Side-chain requirements for a nanobody against a bacterial CGGC domain-containing protein

The target, a bacterial CGGC domain-containing protein, is represented by the sequence: MAKIAVLYCKKVKDHSCIACAKCYKGMAEKNGEYGRHDEIELVAMTDCGDCPGLVVPRVKVVSETAKNLDREIDTLHLGTCVKLAMETAKCPIDFDHLKPILENKFGIEVVLGTHAY

The starting nanobody has the sequence: QVQLVESGGGLVQAGGSLRLSCAASGRTSSIRFIAWFRRAPGKEREFVAAIFWHGRSTYYTDSVKGRFTISRDHAKNTVSLQMNSLRPEDTAVYYCAAGRLPRYDDDYYSSWGQGTRVTVSA

Predicted structure:
């Protein structure tokens, strides 16, 4: 059982991916990066804080909230929507830089990607 | 608490390979990371590699990158350290440790194994 959180792109969520249906399908099917887990318990979904993003403070709040509810997060997935925003738009998130910072600060594995494309 | 038991140590010639295993038992739900440390004769214990207990993200000290691979056995409560291209300076007692943050400082690790000896002869 992996307790996961998802950090998604605020702009994609607000405009085109309102219901997160692909993420829920991906979790059920274990497709894309969700396939790394044998079983999934979704603890939280949160956004990047919009551009330029406030990922570290948002992850702090999510981590503390989950811990207080006795549902401590094992893995944070940055959504496929974030990956796409990094690749095709001006998203300022630098995953290679951010991953070790979050992992060392919160003890949560950070993965780029969620559902399959 | 968590009990950790290392195995796979031994004597090997330079350029050879060994695979160490760390078996975890007890309250393994509290583990977030498994790390390998080593202590060479007359030296302080140093970080070698770490992996998330429920994940794939890995960390390595610079001197072992490209030669050592840490991995988790999905079927068992074990973490392995594959050591290739061994050198005499890799000679040490290797310790498995469990902790909550992937830090290089051994103060961040609360459970330790007894150690397994690796000797690399010239």
């Amino acid at each position: 059982m992996a307790k996961i959180a998802v950090l998604y792109c605020k702009k994609v969520k607000d405009h085109s991916c309102i219901a997160c249906a692909k993420c829920y399908k991906g979790m059920a099917e274990k497709n894309g990066e969700y396939g790394r887990h044998d079983e999934i318990e979704l603890v939280a979904m949160t956004d990047c804080g919009d551009c330029p993003g406030l990922v570290v403070p948002r992850v702090k709040v999510v981590s503390e909230t989950a811990k207080n509810l006795d549902r401590e997060i094992d893995t944070l997935h940055l959504g496929t929507c974030v990956k796409l925003a990094m690749e095709t738009a001006k998203c300022p998130i630098d995953f290679d830089h951010l991953k070790p910072i979050l992992e060392n600060k919160f003890g949560i594995e950070v993965v780029l990607g969620t559902h399959a494309y | 608490q968590v009990q950790l038991v290392e195995s796979g140590g031994g004597l090997v010639q330079a350029g050879g390979s060994l695979r160490l295993s760390c078996a975890a038992s007890g309250r393994t739900s509290s583990i977030r990371f498994i790390a390998w440390f080593r202590r060479a004769p007359g030296k302080e214990r140093e970080f070698v590699a770490a992996i998330f207990w429920h994940g794939r993200s890995t960390y390595y000290t610079d001197s072992v990158k490209g030669r050592f691979t840490i991995s988790r056995d999905h079927a068992k409560n074990t973490v392995s350290l594959q050591m290739n291209s061994l050198r005499p300076e890799d000679t040490a007692v290797y310790y498995c440790a469990a902790g909550r943050l992937p830090r290089y400082d051994d103060d961040y690790y609360s459970s330790w194994g007894q150690g397994t000896r690796v000797t690399v002869s010239a």

Residues are numbered sequentially along each chain, without an antibody numbering scheme. The target site combines helical residues (Arg36, Lys67, Lys99, Pro100 and Glu103 to Phe106), loop residues (Glu72 to Asp74, Gly107 and Ile108) and the strand residue Glu109. All structures are models, and the binding effects estimated from them have not been tested by experiment.

Initially, the binder's CDR1 reaches the target loops through Arg32. In CDR2, Phe52, Arg56, Ser57 and Tyr59 line the surface around target Glu103 and Glu109. In CDR3, Arg100 pairs with target Glu72, while Pro102 and Arg103 meet target Asn104.

The first trial combines R56E and S57T, and predicted affinity increases. Binder Arg56 lies against the like-charged target Arg36, whereas Glu56 forms a salt bridge with it and keeps the backbone hydrogen bond to target Glu109. Binder Thr57 retains serine's hydrogen bonds to target Lys99 and Glu109 but not Glu103, and binder Arg32 loses its salt bridge to target Glu72. Turning repulsion into attraction plausibly outweighs these losses, although neither edit is tested alone. Both enter the working design.

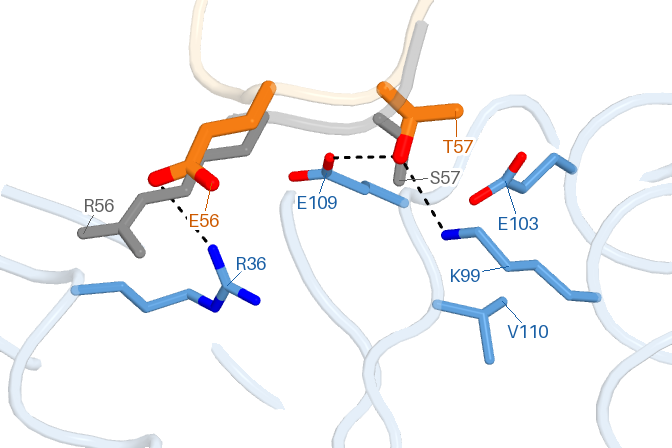
R56E and S57T near target Arg36, Lys99, Glu103 and Glu109, with old side chains gray, new ones orange and target residues blue. Dashes in these pictures mark polar contacts in a single prediction; some don't hold up in repeat predictions, and the text doesn't count them.

With E56G and L101R, predicted affinity decreases sharply. Binder Gly56 gives up the salt bridge and backbone hydrogen bond, and neighboring Thr57 loses its bond to target Lys99. In CDR3, Leu101 rests against target Phe106, but arginine instead bonds to the target backbone at Asn104 and Lys105. Either a loosened CDR2 or the lost hydrophobic contact could be responsible.

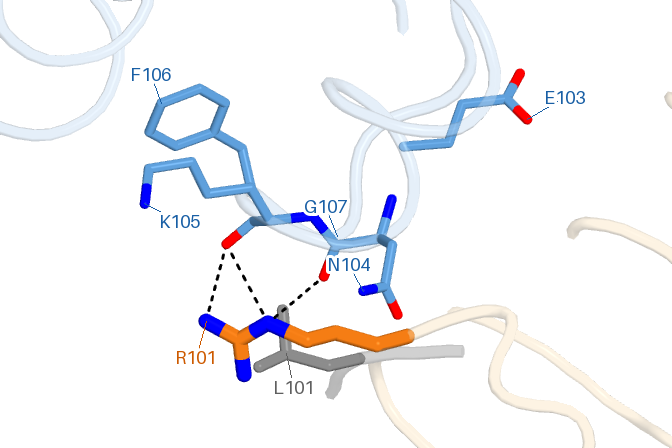
L101R beside target Asn104, Lys105 and Phe106.

The pair R32H and L101Q gives a much poorer predicted binder, which the model cannot place reliably. Binder Arg32 forms a salt bridge with target Asp74 and hydrogen bonds to the target backbone at Ile73 and Gly107. A shorter, mostly neutral histidine is unlikely to span these partners, but glutamine also makes a hydrophobic position polar, so the cause is ambiguous.

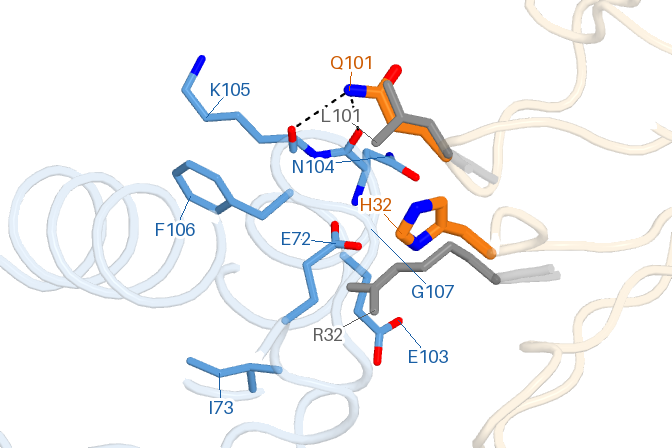
R32H and L101Q with target Glu72, Ile73, Phe106 and Gly107.

Combining Y59H with P102L makes the nanobody far less likely to bind, by the model. The edits remove the tyrosine that bonds to target Glu103 and the proline lying against target Glu103 and Asn104. Shorter reach or lost loop rigidity may matter, but no dependable complex emerges to distinguish them.

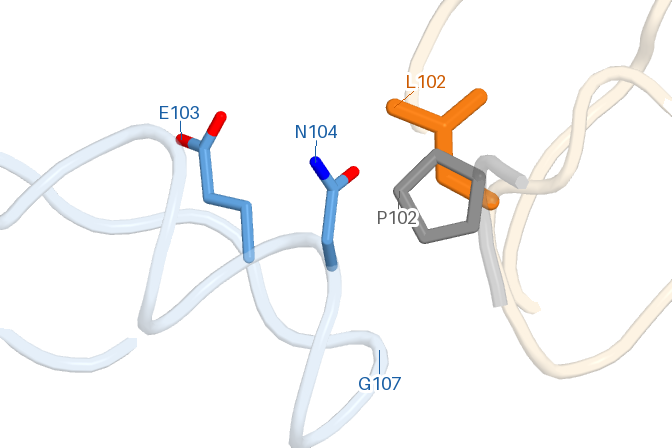
P102L near target Glu103, Asn104 and Gly107.

R32N, tried alone, is computed to be strongly unfavorable and leaves the binding mode uncertain. Asparagine can donate hydrogen bonds, but it probably lacks the length and charge needed to engage the acidic target loop and target Gly107 together.

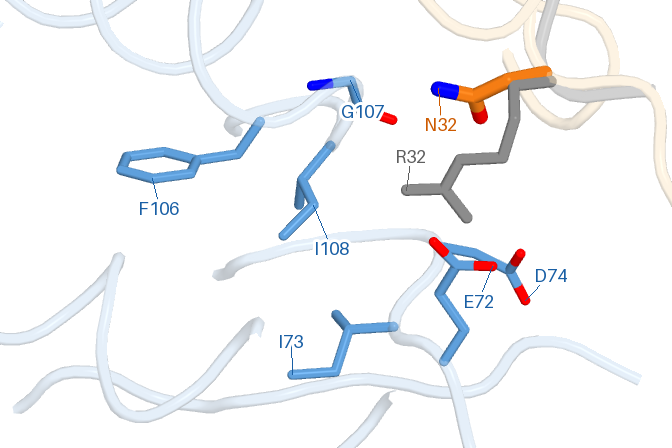
R32N laid onto the earlier design's pose, with target Glu72, Ile73, Asp74 and Gly107.

At the same position, R32L greatly decreases predicted affinity, again without a credible placement. Leucine offers bulk but no salt bridge or side-chain hydrogen bond, which suggests that arginine's charged tip matters more than its hydrocarbon stem.

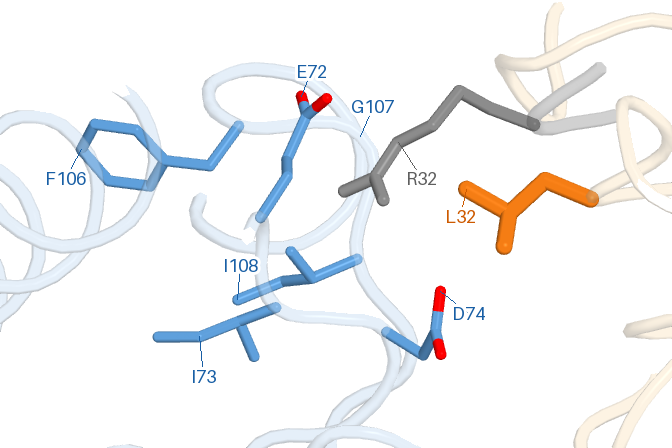
R32L facing target Glu72, Ile73, Asp74 and Gly107.

The next trial, T57N with L101S, yields a far poorer predicted binder. Binder Asn57 finds hydrogen bonds to target Arg36, Glu103 and the Val110 backbone, but drops the one to target Lys99, and binder Glu56 loses its salt bridge. Binder Ser101 leaves target Phe106 for Asn104. The new polar contacts apparently do not compensate for those displaced.

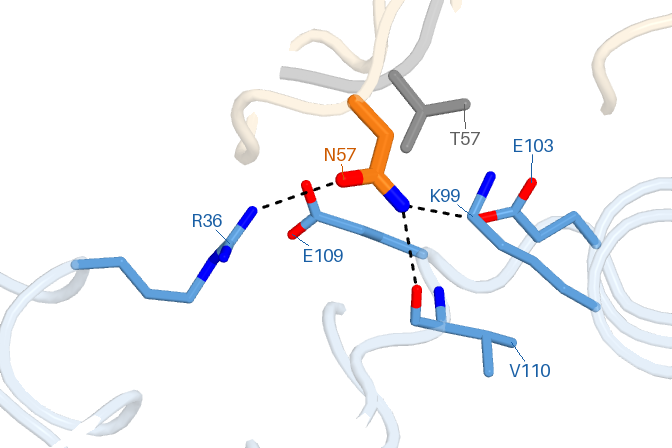
T57N among target Arg36, Lys99, Glu103, Glu109 and Val110.

When T57N is paired with Y59T, predicted affinity decreases steeply and the complex is poorly defined. Threonine is probably too short to replace tyrosine's bond to target Glu103, although the edit at binder position 57 may also contribute.

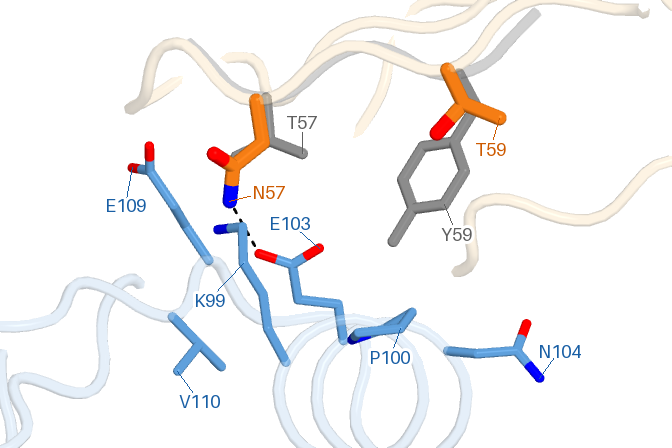
T57N and Y59T with target Lys99, Glu103, Asn104 and Glu109.

Together, T57L and P102T are computed to be highly unfavorable. There is no trustworthy structure to inspect, but leucine cannot make the hydroxyl bonds of binder Thr57, and replacing proline may loosen CDR3 where it meets the target helix.

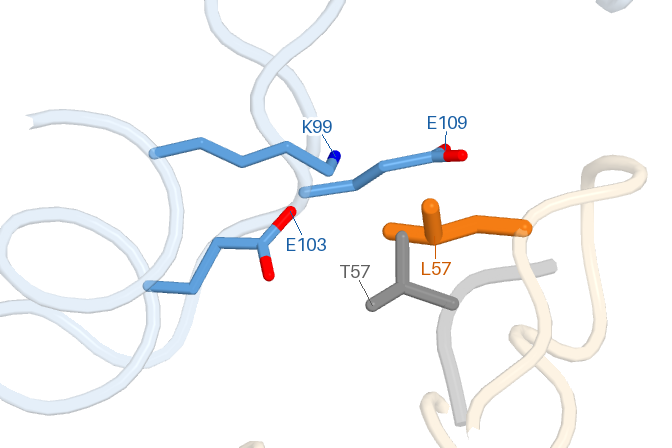
T57L near target Lys99, Glu103 and Glu109.

R103E leaves the design much less likely to bind, by the model, and its orientation is unresolved. Binder Arg103 leans on target Asn104 and bonds to its backbone. Glutamate cannot donate such a bond from its side chain, and its charge may be unwelcome beside the carbonyls at the helix end.

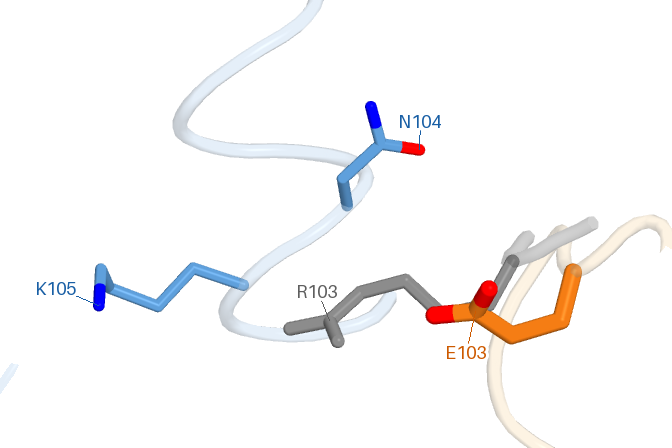
R103E beside target Asn104 and Lys105.

F52H produces a large decrease in predicted affinity. Binder Phe52 covers a patch formed by target Glu103, Gly107, Ile108 and Glu109. The smaller, more polar histidine ring presumably covers it less well, though the variant cannot be positioned with confidence.

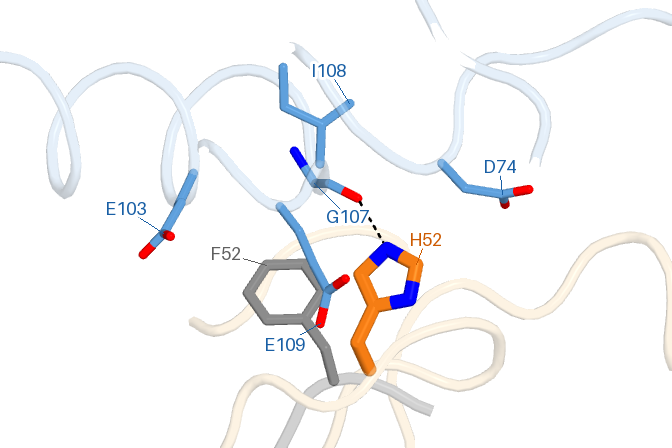
F52H with target Glu103, Gly107, Ile108 and Glu109.

The edit F52V also gives a much poorer predicted binder with no settled placement. Hydrophobicity alone thus seems insufficient: a short, branched side chain cannot lie across the exposed backbone at target Gly107 as a flat ring can.

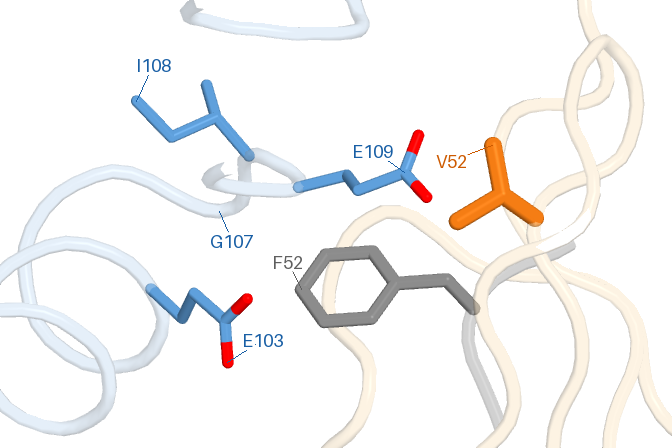
F52V facing target Glu103, Gly107, Ile108 and Glu109.

In CDR1, F33I increases predicted affinity. Neither side chain contacts the target consistently, yet the adjacent binder Arg32 regains its salt bridge to target Glu72. The effect is probably indirect, through the way the loop presents that arginine. Ile33 joins Glu56 and Thr57 in the working design.

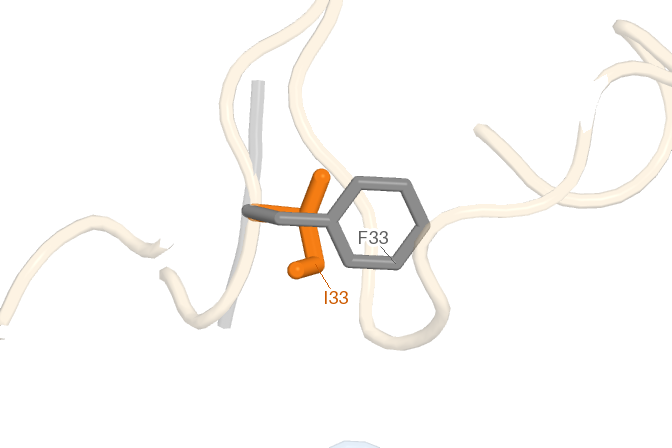
F33I in the binder, with no target residue close enough to be drawn.

E56D leaves predicted affinity essentially unchanged. Aspartate keeps both the salt bridge to target Arg36 and the backbone bond to target Glu109, suggesting that charge matters more here than exact length. The working design retains Glu56.

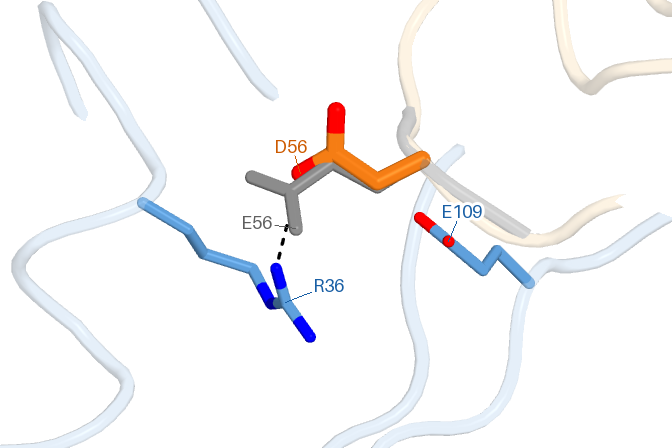
E56D with target Arg36 and Glu109.

Y59F is computed to be unfavorable. Binder Tyr59 now bonds to both target Glu103 and Asn104, whereas phenylalanine only grazes the glutamate. Since the edit removes just the hydroxyl, those bonds appear useful, and a new contact between binder His54 and target Asp74 does not make up for them.

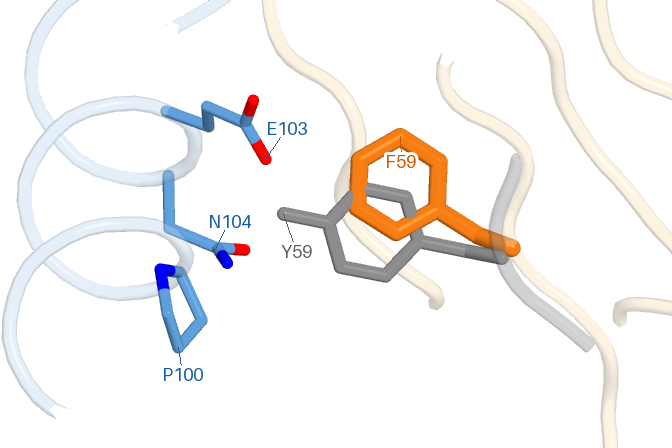
Y59F near target Pro100, Glu103 and Asn104.

With F52R, the nanobody is far less likely to bind, by the model, and no convincing complex forms. Although two target glutamates border the patch, it seems to favor a nonpolar ring over a flexible countercharge.

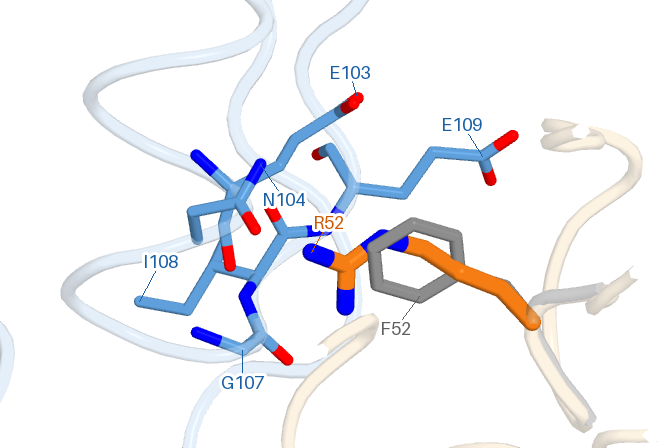
F52R laid onto the earlier design's pose, with target Glu103, Gly107, Ile108 and Glu109.

The single edit L101D decreases predicted affinity markedly. Aspartate bonds to the backbone of target Gly107 but abandons target Phe106, and binder Arg103 no longer rests on target Asn104. As the earlier paired edits suggest, a polar bond seems a poor exchange for leucine's hydrophobic contact.

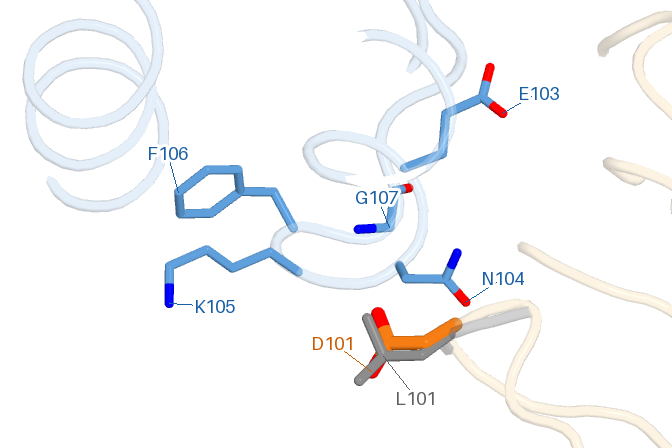
L101D beside target Asn104, Phe106 and Gly107.

R103K gives a comparable predicted binder and is not carried forward. Lysine stays against target Asn104 without the backbone hydrogen bond, so that bond appears dispensable when the positive charge remains.

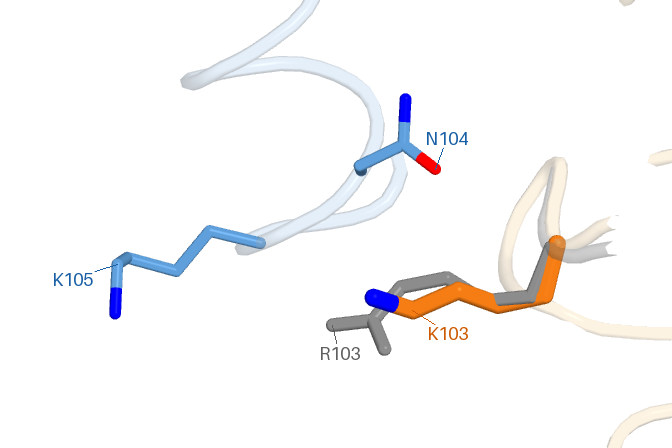
R103K with target Asn104 and Lys105.

R103L results in a poorer predicted binder. Leucine touches target Asn104 much as lysine does, so the contacts alone do not explain the difference. An electrostatic preference would fit the series, in which a neutral side chain costs something and a negative one much more.

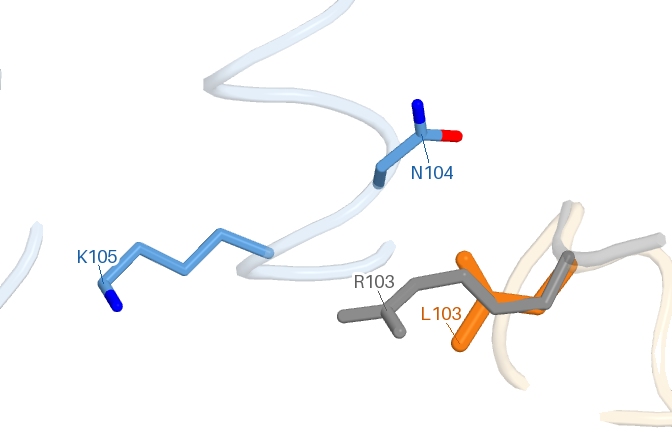
R103L near target Asn104 and Lys105.

The best design overall carries F33I, R56E and S57T. It is a far better predicted binder than the starting nanobody, and its interface is modeled with moderate confidence.

Its sequence is: QVQLVESGGGLVQAGGSLRLSCAASGRTSSIRIIAWFRRAPGKEREFVAAIFWHGETTYYTDSVKGRFTISRDHAKNTVSLQMNSLRPEDTAVYYCAAGRLPRYDDDYYSSWGQGTRVTVSA

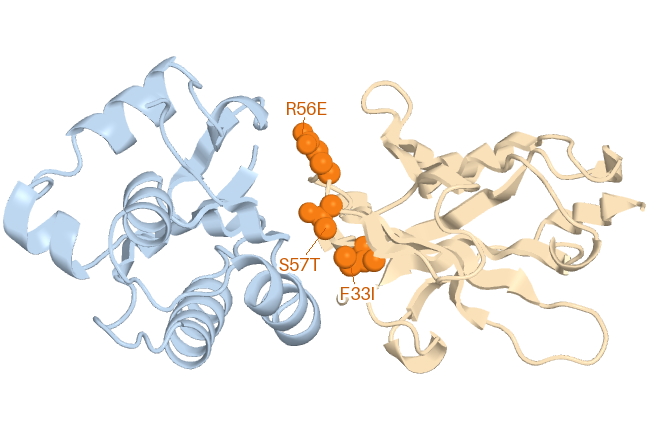
The final complex, with the target pale blue, the binder pale orange and the side chains changed by F33I, R56E and S57T as orange spheres.

Against this target, the predictions favor an interface built on binder Arg32, whose long cationic side chain reaches target Glu72 and Asp74, with the nonpolar ring of binder Phe52 over target Gly107 and Ile108, and binder Leu101 against target Phe106. In CDR2 they favor either acidic residue at position 56 opposite target Arg36, threonine at 57 beside target Lys99 and Glu109, and the tyrosine hydroxyl at 59. Elsewhere in the binder, they prefer isoleucine to phenylalanine at 33, a positive charge at 103 and retention of Pro102, although the evidence at 57 and 102 comes only from paired edits. They disfavor short, neutral replacements for binder Arg32, smaller or charged ones for Phe52, an acid at binder position 103, and trading the hydrophobic contact of Leu101 for additional hydrogen bonds.